# Designing a nanobody against HspQ

The target is heat shock protein HspQ from Motilimonas.

Target sequence: MTHCKFHMGQLVEHQVHGYRGVIYGVDAAFNLAEQQYQHLLSSGENIMQPWYLVMVDDSNKLAYIAESNLLESDDHEHIRHPMLAYVFAHFNGERYFLNESIH

Starting nanobody, numbered sequentially along the chain: QVQLVESGGGLVQAGGSLRLSCAASGITFPLFIMAWYRQDPGKQRALVARIEPFGDANYDDSVKGRFTISRDNAKNTVHLQMNSLKPEDTAVYYCNAYNVLTRRGYWGQGTQVTVSS

Backbone model:
Amino acid sequence: MTHCKFHMGQLVEHQVHGYRGVIYGVDAAFNLAEQQYQHLLSSGENIMQPWYLVMVDDSNKLAYIAESNLLESDDHEHIRHPMLAYVFAHFNGERYFLNESIH
Amino acid sequence: QVQLVESGGGLVQAGGSLRLSCAASGITFPLFIMAWYRQDPGKQRALVARIEPFGDANYDDSVKGRFTISRDNAKNTVHLQMNSLKPEDTAVYYCNAYNVLTRRGYWGQGTQVTVSS
């Protein structure tokens, strides 16, 4: 049973590249059906660990990132991403909540 | 219900141009990666161009510099501008929509592009 360290709406930081983001999808293992991310299989990252869909802060980019490359973000500033308002409705100063969490 | 309706296909001479359009309804368009695929008889559909919800476009090497994918999130449309067309570009072209949140994909009916030499 794979334990996922991070959850929907959590702020994270990429360990190598240093950018922040917010998690909008969680896979317990690499999703082999994701054609747009198939090129990541050649990276050598362990596909049996959790992988996360991330909206990258201060950009219009979406990324698919292995758990081993992520840390919880100590920077609680809000995320700037054009897709954010279509997925999340509320930021409480630490994390984001889906629209149904907020009236 | 999700609907994708392609238009703009037809017959064109080599060296010419076509603009394919895909109108989407029944979706929250900014949550979708949009793409154009082509299908040759007896083969699987192949990616031609893909565009992320608010950003980057990616192209098959065979069309780079000749084709441009674009999207209008306000009008729920995606386009493929096809320039410098070659006979080998002849195929049925399909609009594809992929929801990045639910990870479900949808297809249009296809539009024929025929490039005469």

Every structure and outcome here is a computed prediction, and nothing rests on measured binding.

## CDR1 and CDR2 around the target's Tyr86 and Leu62

What happens when the nanobody takes L31I, F54W and D56A together?

Result: This candidate is predicted to bind worse than the starting design, which remains the incumbent. In CDR1, Ile31 keeps leucine's contacts with the target's Met83 and Tyr86. In CDR2, Trp54 still lies against Pro82 and Met83, but loses phenylalanine's contact with Tyr86 and its backbone hydrogen bond to Asn60. Ala56 gives up the salt bridge to the target's Lys61. Either loss could matter.

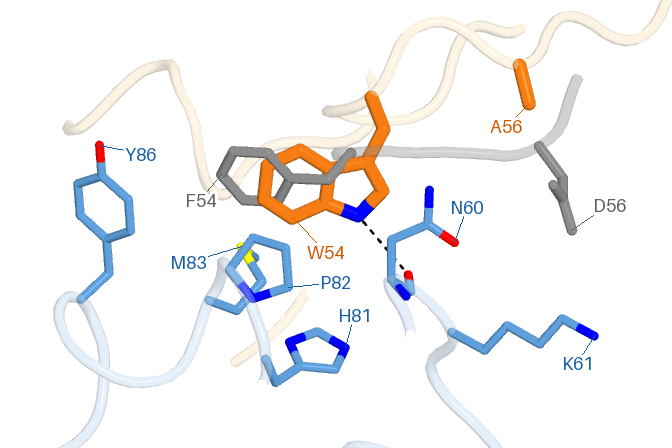
F54W and D56A near the target's Asn60, Lys61, Met83 and Tyr86, with old side chains gray, new ones orange and target residues blue. Here and below, any dashes link polar atoms that lie close in one sampled model; the text goes by what most predictions agree on, which may be fewer bonds.

How does L31I fare alongside G55T and R103W?

Result: The modelled interaction gets much weaker, and no reliable binding arrangement emerges. Gly55 has no steady contact, but Arg103 in CDR3 pairs with the target's Asp27 and rests on Leu53. Tryptophan cannot supply that charge, a plausible cost that cannot be separated from the other replacements.

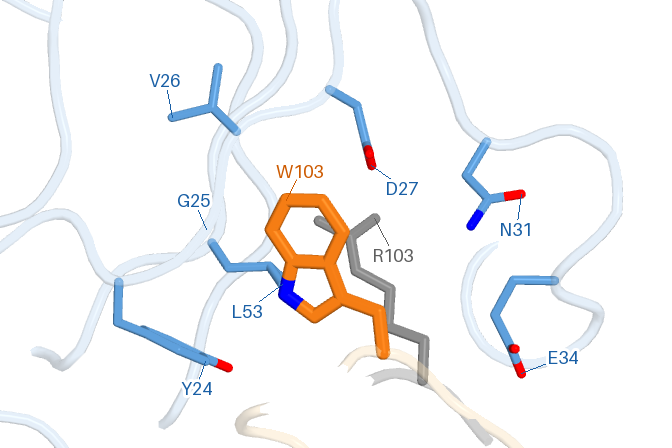
R103W beside the target's Asp27, Glu34 and Leu53.

What does T28Q do in CDR1?

Result: It is expected to hurt. Thr28 only grazes the target's Tyr86, and the longer glutamine finds no lasting partner. The binder's Tyr98 picks up a contact with Gln36, so the contacts offer little explanation.

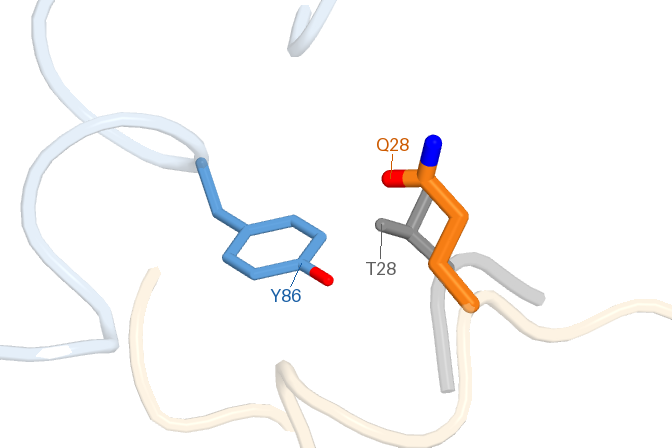
T28Q next to the target's Tyr86.

Can methionine stand in for phenylalanine, as F54M?

Result: The candidate is predicted to bind far worse. Met54 touches the target's Asn60 and Pro82 but loses Met83, Tyr86 and the backbone hydrogen bond. The binder's Leu31 and Val100 also lose Met83, although Pro53 gains it. A flexible chain seems to organize this hydrophobic patch less well than a flat phenyl ring.

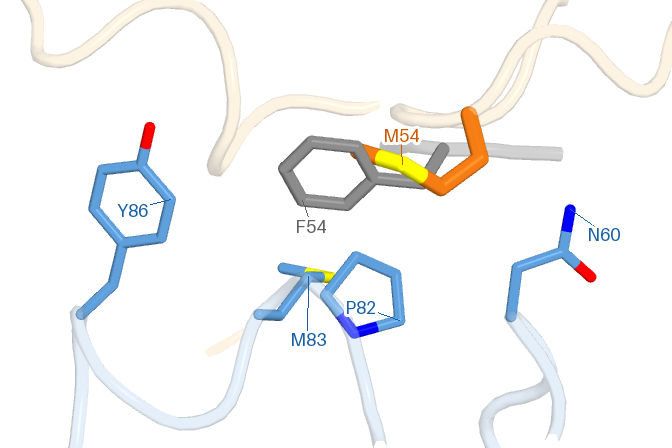
F54M among the target's Asn60, Pro82, Met83 and Tyr86.

What about P53Y, one position earlier in CDR2?

Result: It is computed to be strongly unfavorable. Pro53 sits against the target's Leu62, whereas tyrosine holds no steady contact, and small gains elsewhere do not compensate. Proline's compact ring may both fit the space and hold the loop in shape.

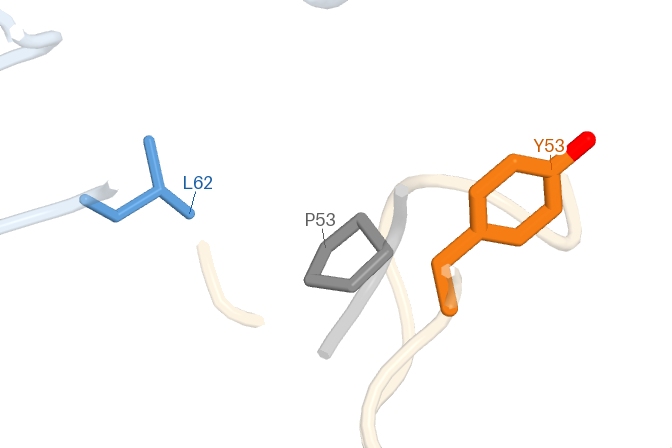
P53Y beside the target's Leu62.

## Facing the target's Glu34 and Gln36

How do P53V, Y98L and G105D perform together?

Result: The modelled interaction gets weaker. Val53 touches the target's Met83 instead of Leu62. In CDR3, Tyr98 lies against Glu34 and hydrogen-bonds to it, while leucine merely brushes Gln36. Asp105, like the glycine it replaces, has no stable partner. Losing Glu34 is one likely cost, though no replacement is isolated here.

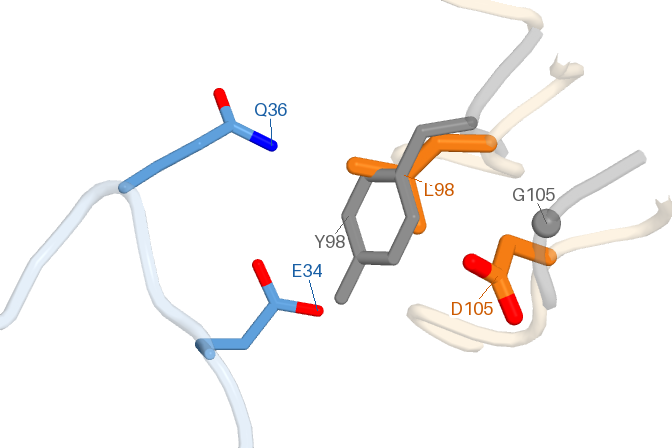
Y98L and G105D with the target's Glu34 and Gln36.

What does Y98P do on its own?

Result: It is predicted to bind worse. Proline loses both the packing and the hydrogen bond at the target's Glu34, and contacts around Leu62 and Met83 reshuffle. With the leucine variant, this suggests that position 98 needs a large side chain to reach Glu34.

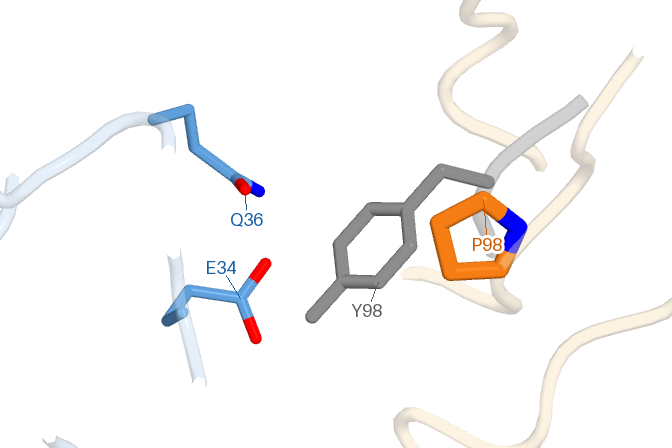
Y98P near the target's Glu34 and Gln36.

What follows from R50L in CDR2?

Result: Predicted binding is about the same, so the incumbent stays. Leucine rests against the target's Gln36 as arginine does, suggesting that the positive charge is dispensable. Elsewhere, the binder's Arg103 gains a salt bridge to Glu34 while Leu31 loses Met83.

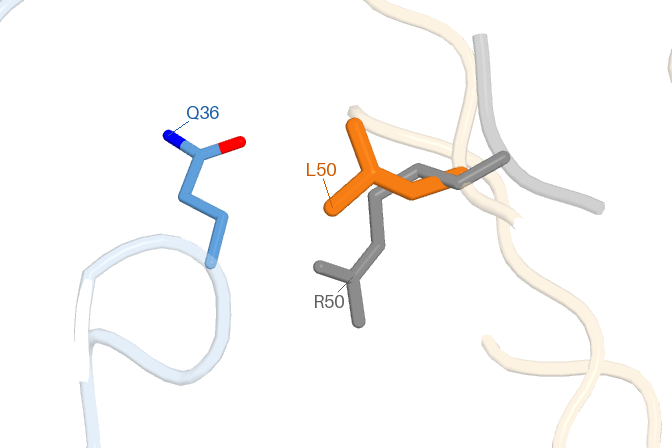
R50L against the target's Gln36.

And I33T, in CDR1?

Result: This replacement is computed to be favorable, and the candidate becomes the incumbent. Both residues only skim the target's Gln36, so the contacts do not explain the gain. A small hydroxyl-bearing side chain may suit the neighboring amide better than a purely hydrophobic one.

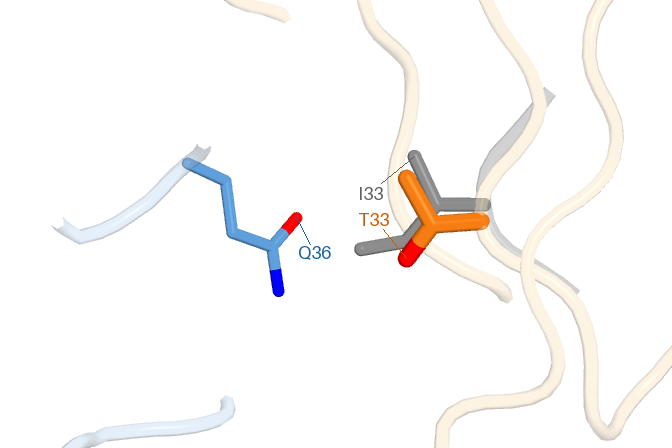
I33T beside the target's Gln36.

## The target's Tyr86 and Val87

With Thr33 carried forward, what does T28I do?

Result: The candidate is predicted to bind worse. Isoleucine makes fuller contact with the target's Tyr86 than threonine does, but CDR2 lets go in several places: Arg50 loses Gln36, Pro53 loses Leu62, and Phe54 loses its backbone hydrogen bond to Asn60. Extra packing at the edge may shift the rest of the interface.

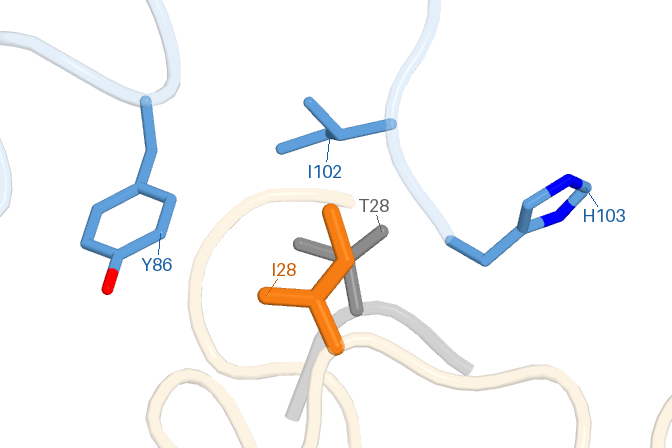
T28I near the target's Tyr86, Ile102 and His103.

What difference does one hydroxyl make, in F54Y?

Result: It is expected to hurt. Tyr54 touches the target's Asn60, Pro82 and Met83 but, like tryptophan and methionine, lacks the Tyr86 contact and the backbone hydrogen bond. The binder's Pro30, Pro53 and Tyr98 lose packing too. The site appears closely fitted to an unsubstituted phenyl ring.

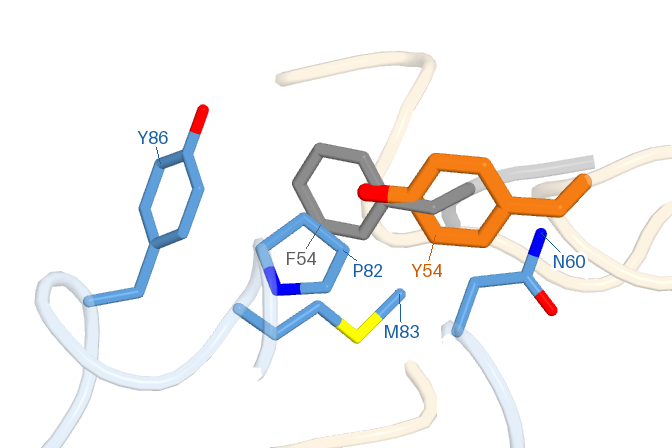
F54Y among the target's Asn60, Pro82, Met83 and Tyr86.

What happens with D56G, L101Y and R103K?

Result: The modelled interaction gets far weaker, leaving no trustworthy structure of the complex. In the incumbent, Asp56 pairs with the target's Lys61, Leu101 in CDR3 touches Val87, and Arg103 bridges to both Asp27 and Glu34. Lysine keeps the charge but lacks arginine's broad hydrogen-bonding head. Any of these replacements could be responsible.

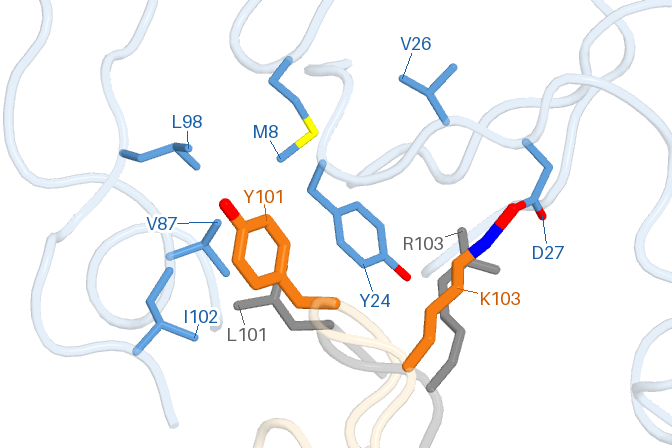
L101Y and R103K near the target's Tyr24, Asp27 and Val87.

## CDR3 and its neighbors, from the target's Ala33 to Tyr24

How does Y98W compare with the incumbent?

Result: It is predicted to bind better and takes over as the incumbent. Tryptophan keeps the packing on the target's Glu34 and extends it to Ala33, although tyrosine's hydrogen bond is absent in this model. The broader ring probably covers more of this loop, consistent with the poorer showing of leucine and proline.

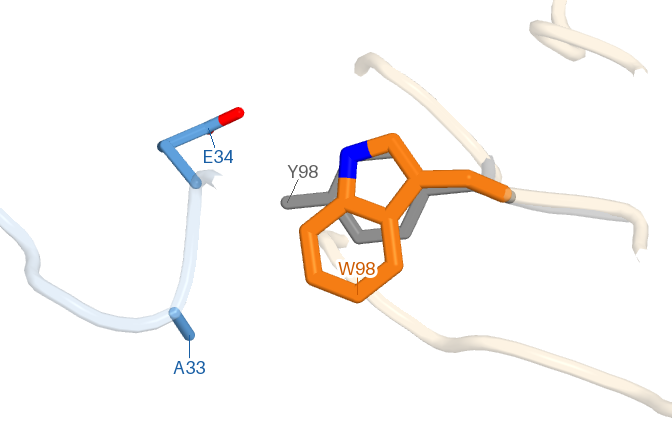
Y98W against the target's Ala33 and Glu34.

With Thr33 and Trp98 in place, what do T33D, F54L and L101R do?

Result: The combination is computed to be highly unfavorable, and the binder cannot be placed with confidence. In the incumbent, Thr33 now hydrogen-bonds to the target's Gln36, Phe54 occupies its hydrophobic patch, and Leu101 lightly touches Tyr24 and Val87. The candidate removes the ring and introduces charges at the other sites, so the cause cannot be singled out.

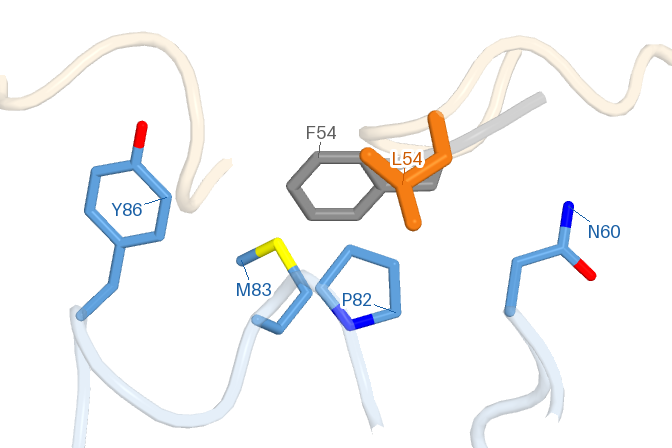
F54L with the target's Asn60, Pro82, Met83 and Tyr86.

What is the effect of L101D alone?

Result: It is predicted to bind much worse, with no dependable docked structure. Leucine's contacts with the target's Tyr24 and Val87 are light, yet the position evidently matters. Aspartate would probably have to shed water beside these largely nonpolar residues without gaining a charged partner.

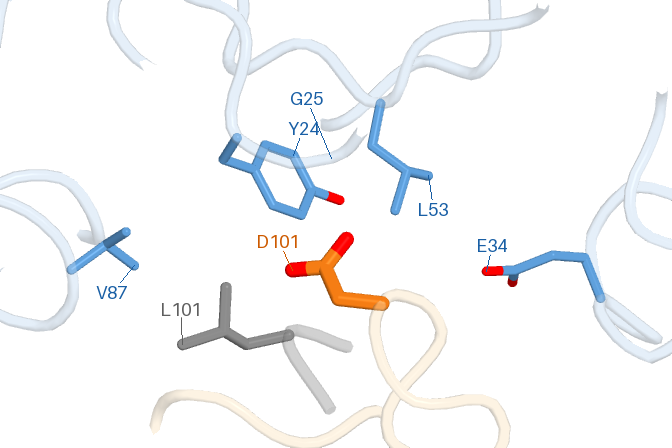
L101D laid onto the incumbent's pose, near the target's Tyr24 and Val87.

## CDR1 and CDR2 between the target's Tyr86 and Gln36

What does P30Y do in CDR1?

Result: The modelled interaction gets weaker. Tyrosine touches the target's Tyr86 just as proline does, but the neighboring Leu31 loses its own contact there. The larger ring may crowd that neighbor, or the loop may miss proline's rigidity.

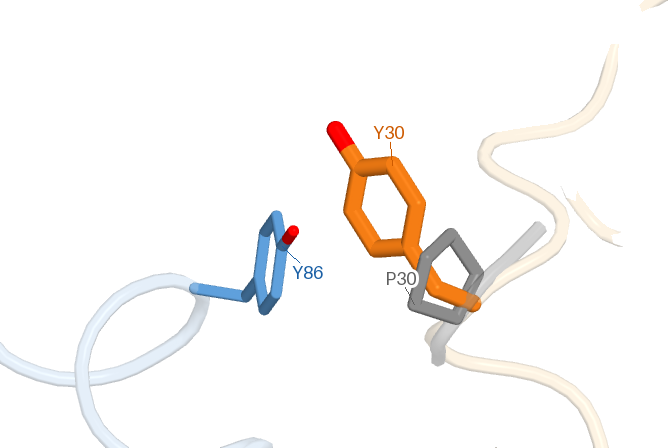
P30Y beside the target's Tyr86.

How do P30I, R50M and L101E fare?

Result: They are expected to hurt badly, and no convincing complex forms in the model. Pro30 on the target's Tyr86 and Arg50 on Gln36 are both exchanged, while a negative charge again arrives at position 101. Given L101D, the glutamate is the leading suspect, though it is not tested alone.

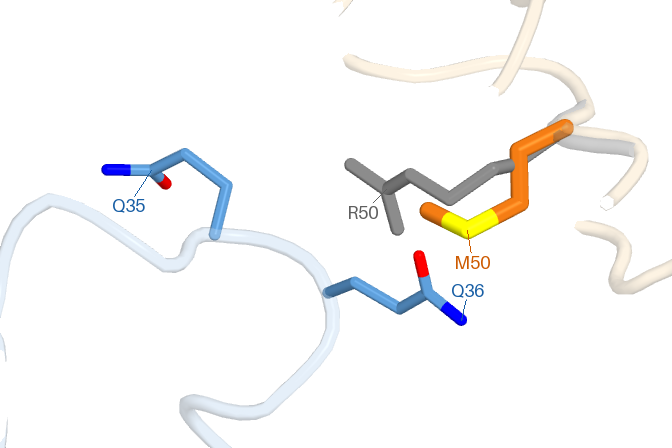
R50M laid onto the incumbent's pose, beside the target's Gln35 and Gln36.

What comes of F32N, R50P and G105A?

Result: This candidate is predicted to bind better and becomes the incumbent. Positions 32 and 105 make no steady target contact before or after. Pro50 keeps the contact with the target's Gln36, now joined by framework residue Leu47. The binder's Glu52 trades a hydrogen bond to Gln36 for packing on Leu62, which Val100 leaves, and Asp56 touches Lys61 without its salt bridge. A smaller residue at 50 may let the surfaces settle together, but the credit belongs to the combination.

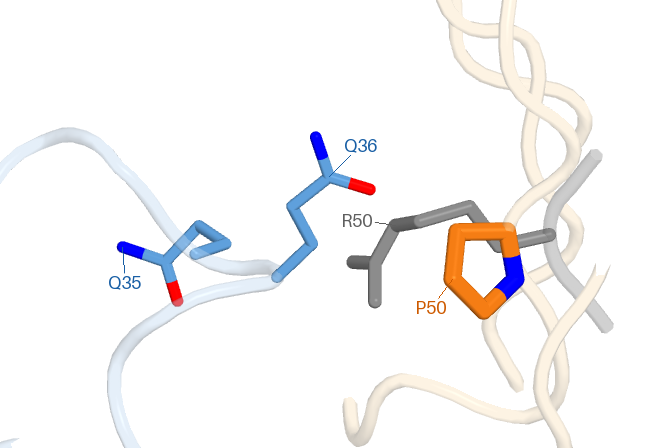
R50P beside the target's Gln35 and Gln36.

## The whole interface

The best design overall carries F32N, I33T, R50P, Y98W and G105A. It is predicted to bind far better than the start, with a confidently modelled interface.

Final sequence: QVQLVESGGGLVQAGGSLRLSCAASGITFPLNTMAWYRQDPGKQRALVAPIEPFGDANYDDSVKGRFTISRDNAKNTVHLQMNSLKPEDTAVYYCNAWNVLTRRAYWGQGTQVTVSS

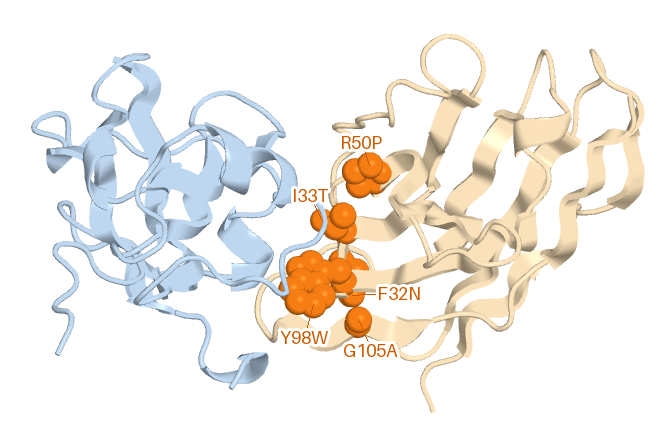
The final complex, with the target pale blue, the binder pale orange and the side chains that differ from the start as orange spheres.

## What HspQ wants from a binder

The predictions favor a closely fitted hydrophobic cluster around the target's Pro82, Met83 and Tyr86. Phenylalanine at binder position 54 covers these residues and makes a backbone hydrogen bond to Asn60. Pro30 and Leu31 support it on Tyr86, and Pro53 on Leu62 and Met83.

In CDR3, they favor a broad aromatic at 98: in the final model, tryptophan covers the target's Ala33 and Glu34 and hydrogen-bonds to the latter. Nonpolar Val100 and Leu101 meet Tyr24, with Leu101 also reaching Val87 and Ile102. Arg103 pairs with Asp27 and Glu34 and looks worth keeping, although it is only replaced in combinations.

Near the target's Gln36, the models prefer small, polar threonine to isoleucine at 33, and position 50 needs no charge. The salt bridge to Lys61 also appears optional.

The predictions argue against replacing Phe54, putting tyrosine at 30 or 53, enlarging Thr28, shrinking the aromatic at 98, and placing a charge, especially a negative one, at 101.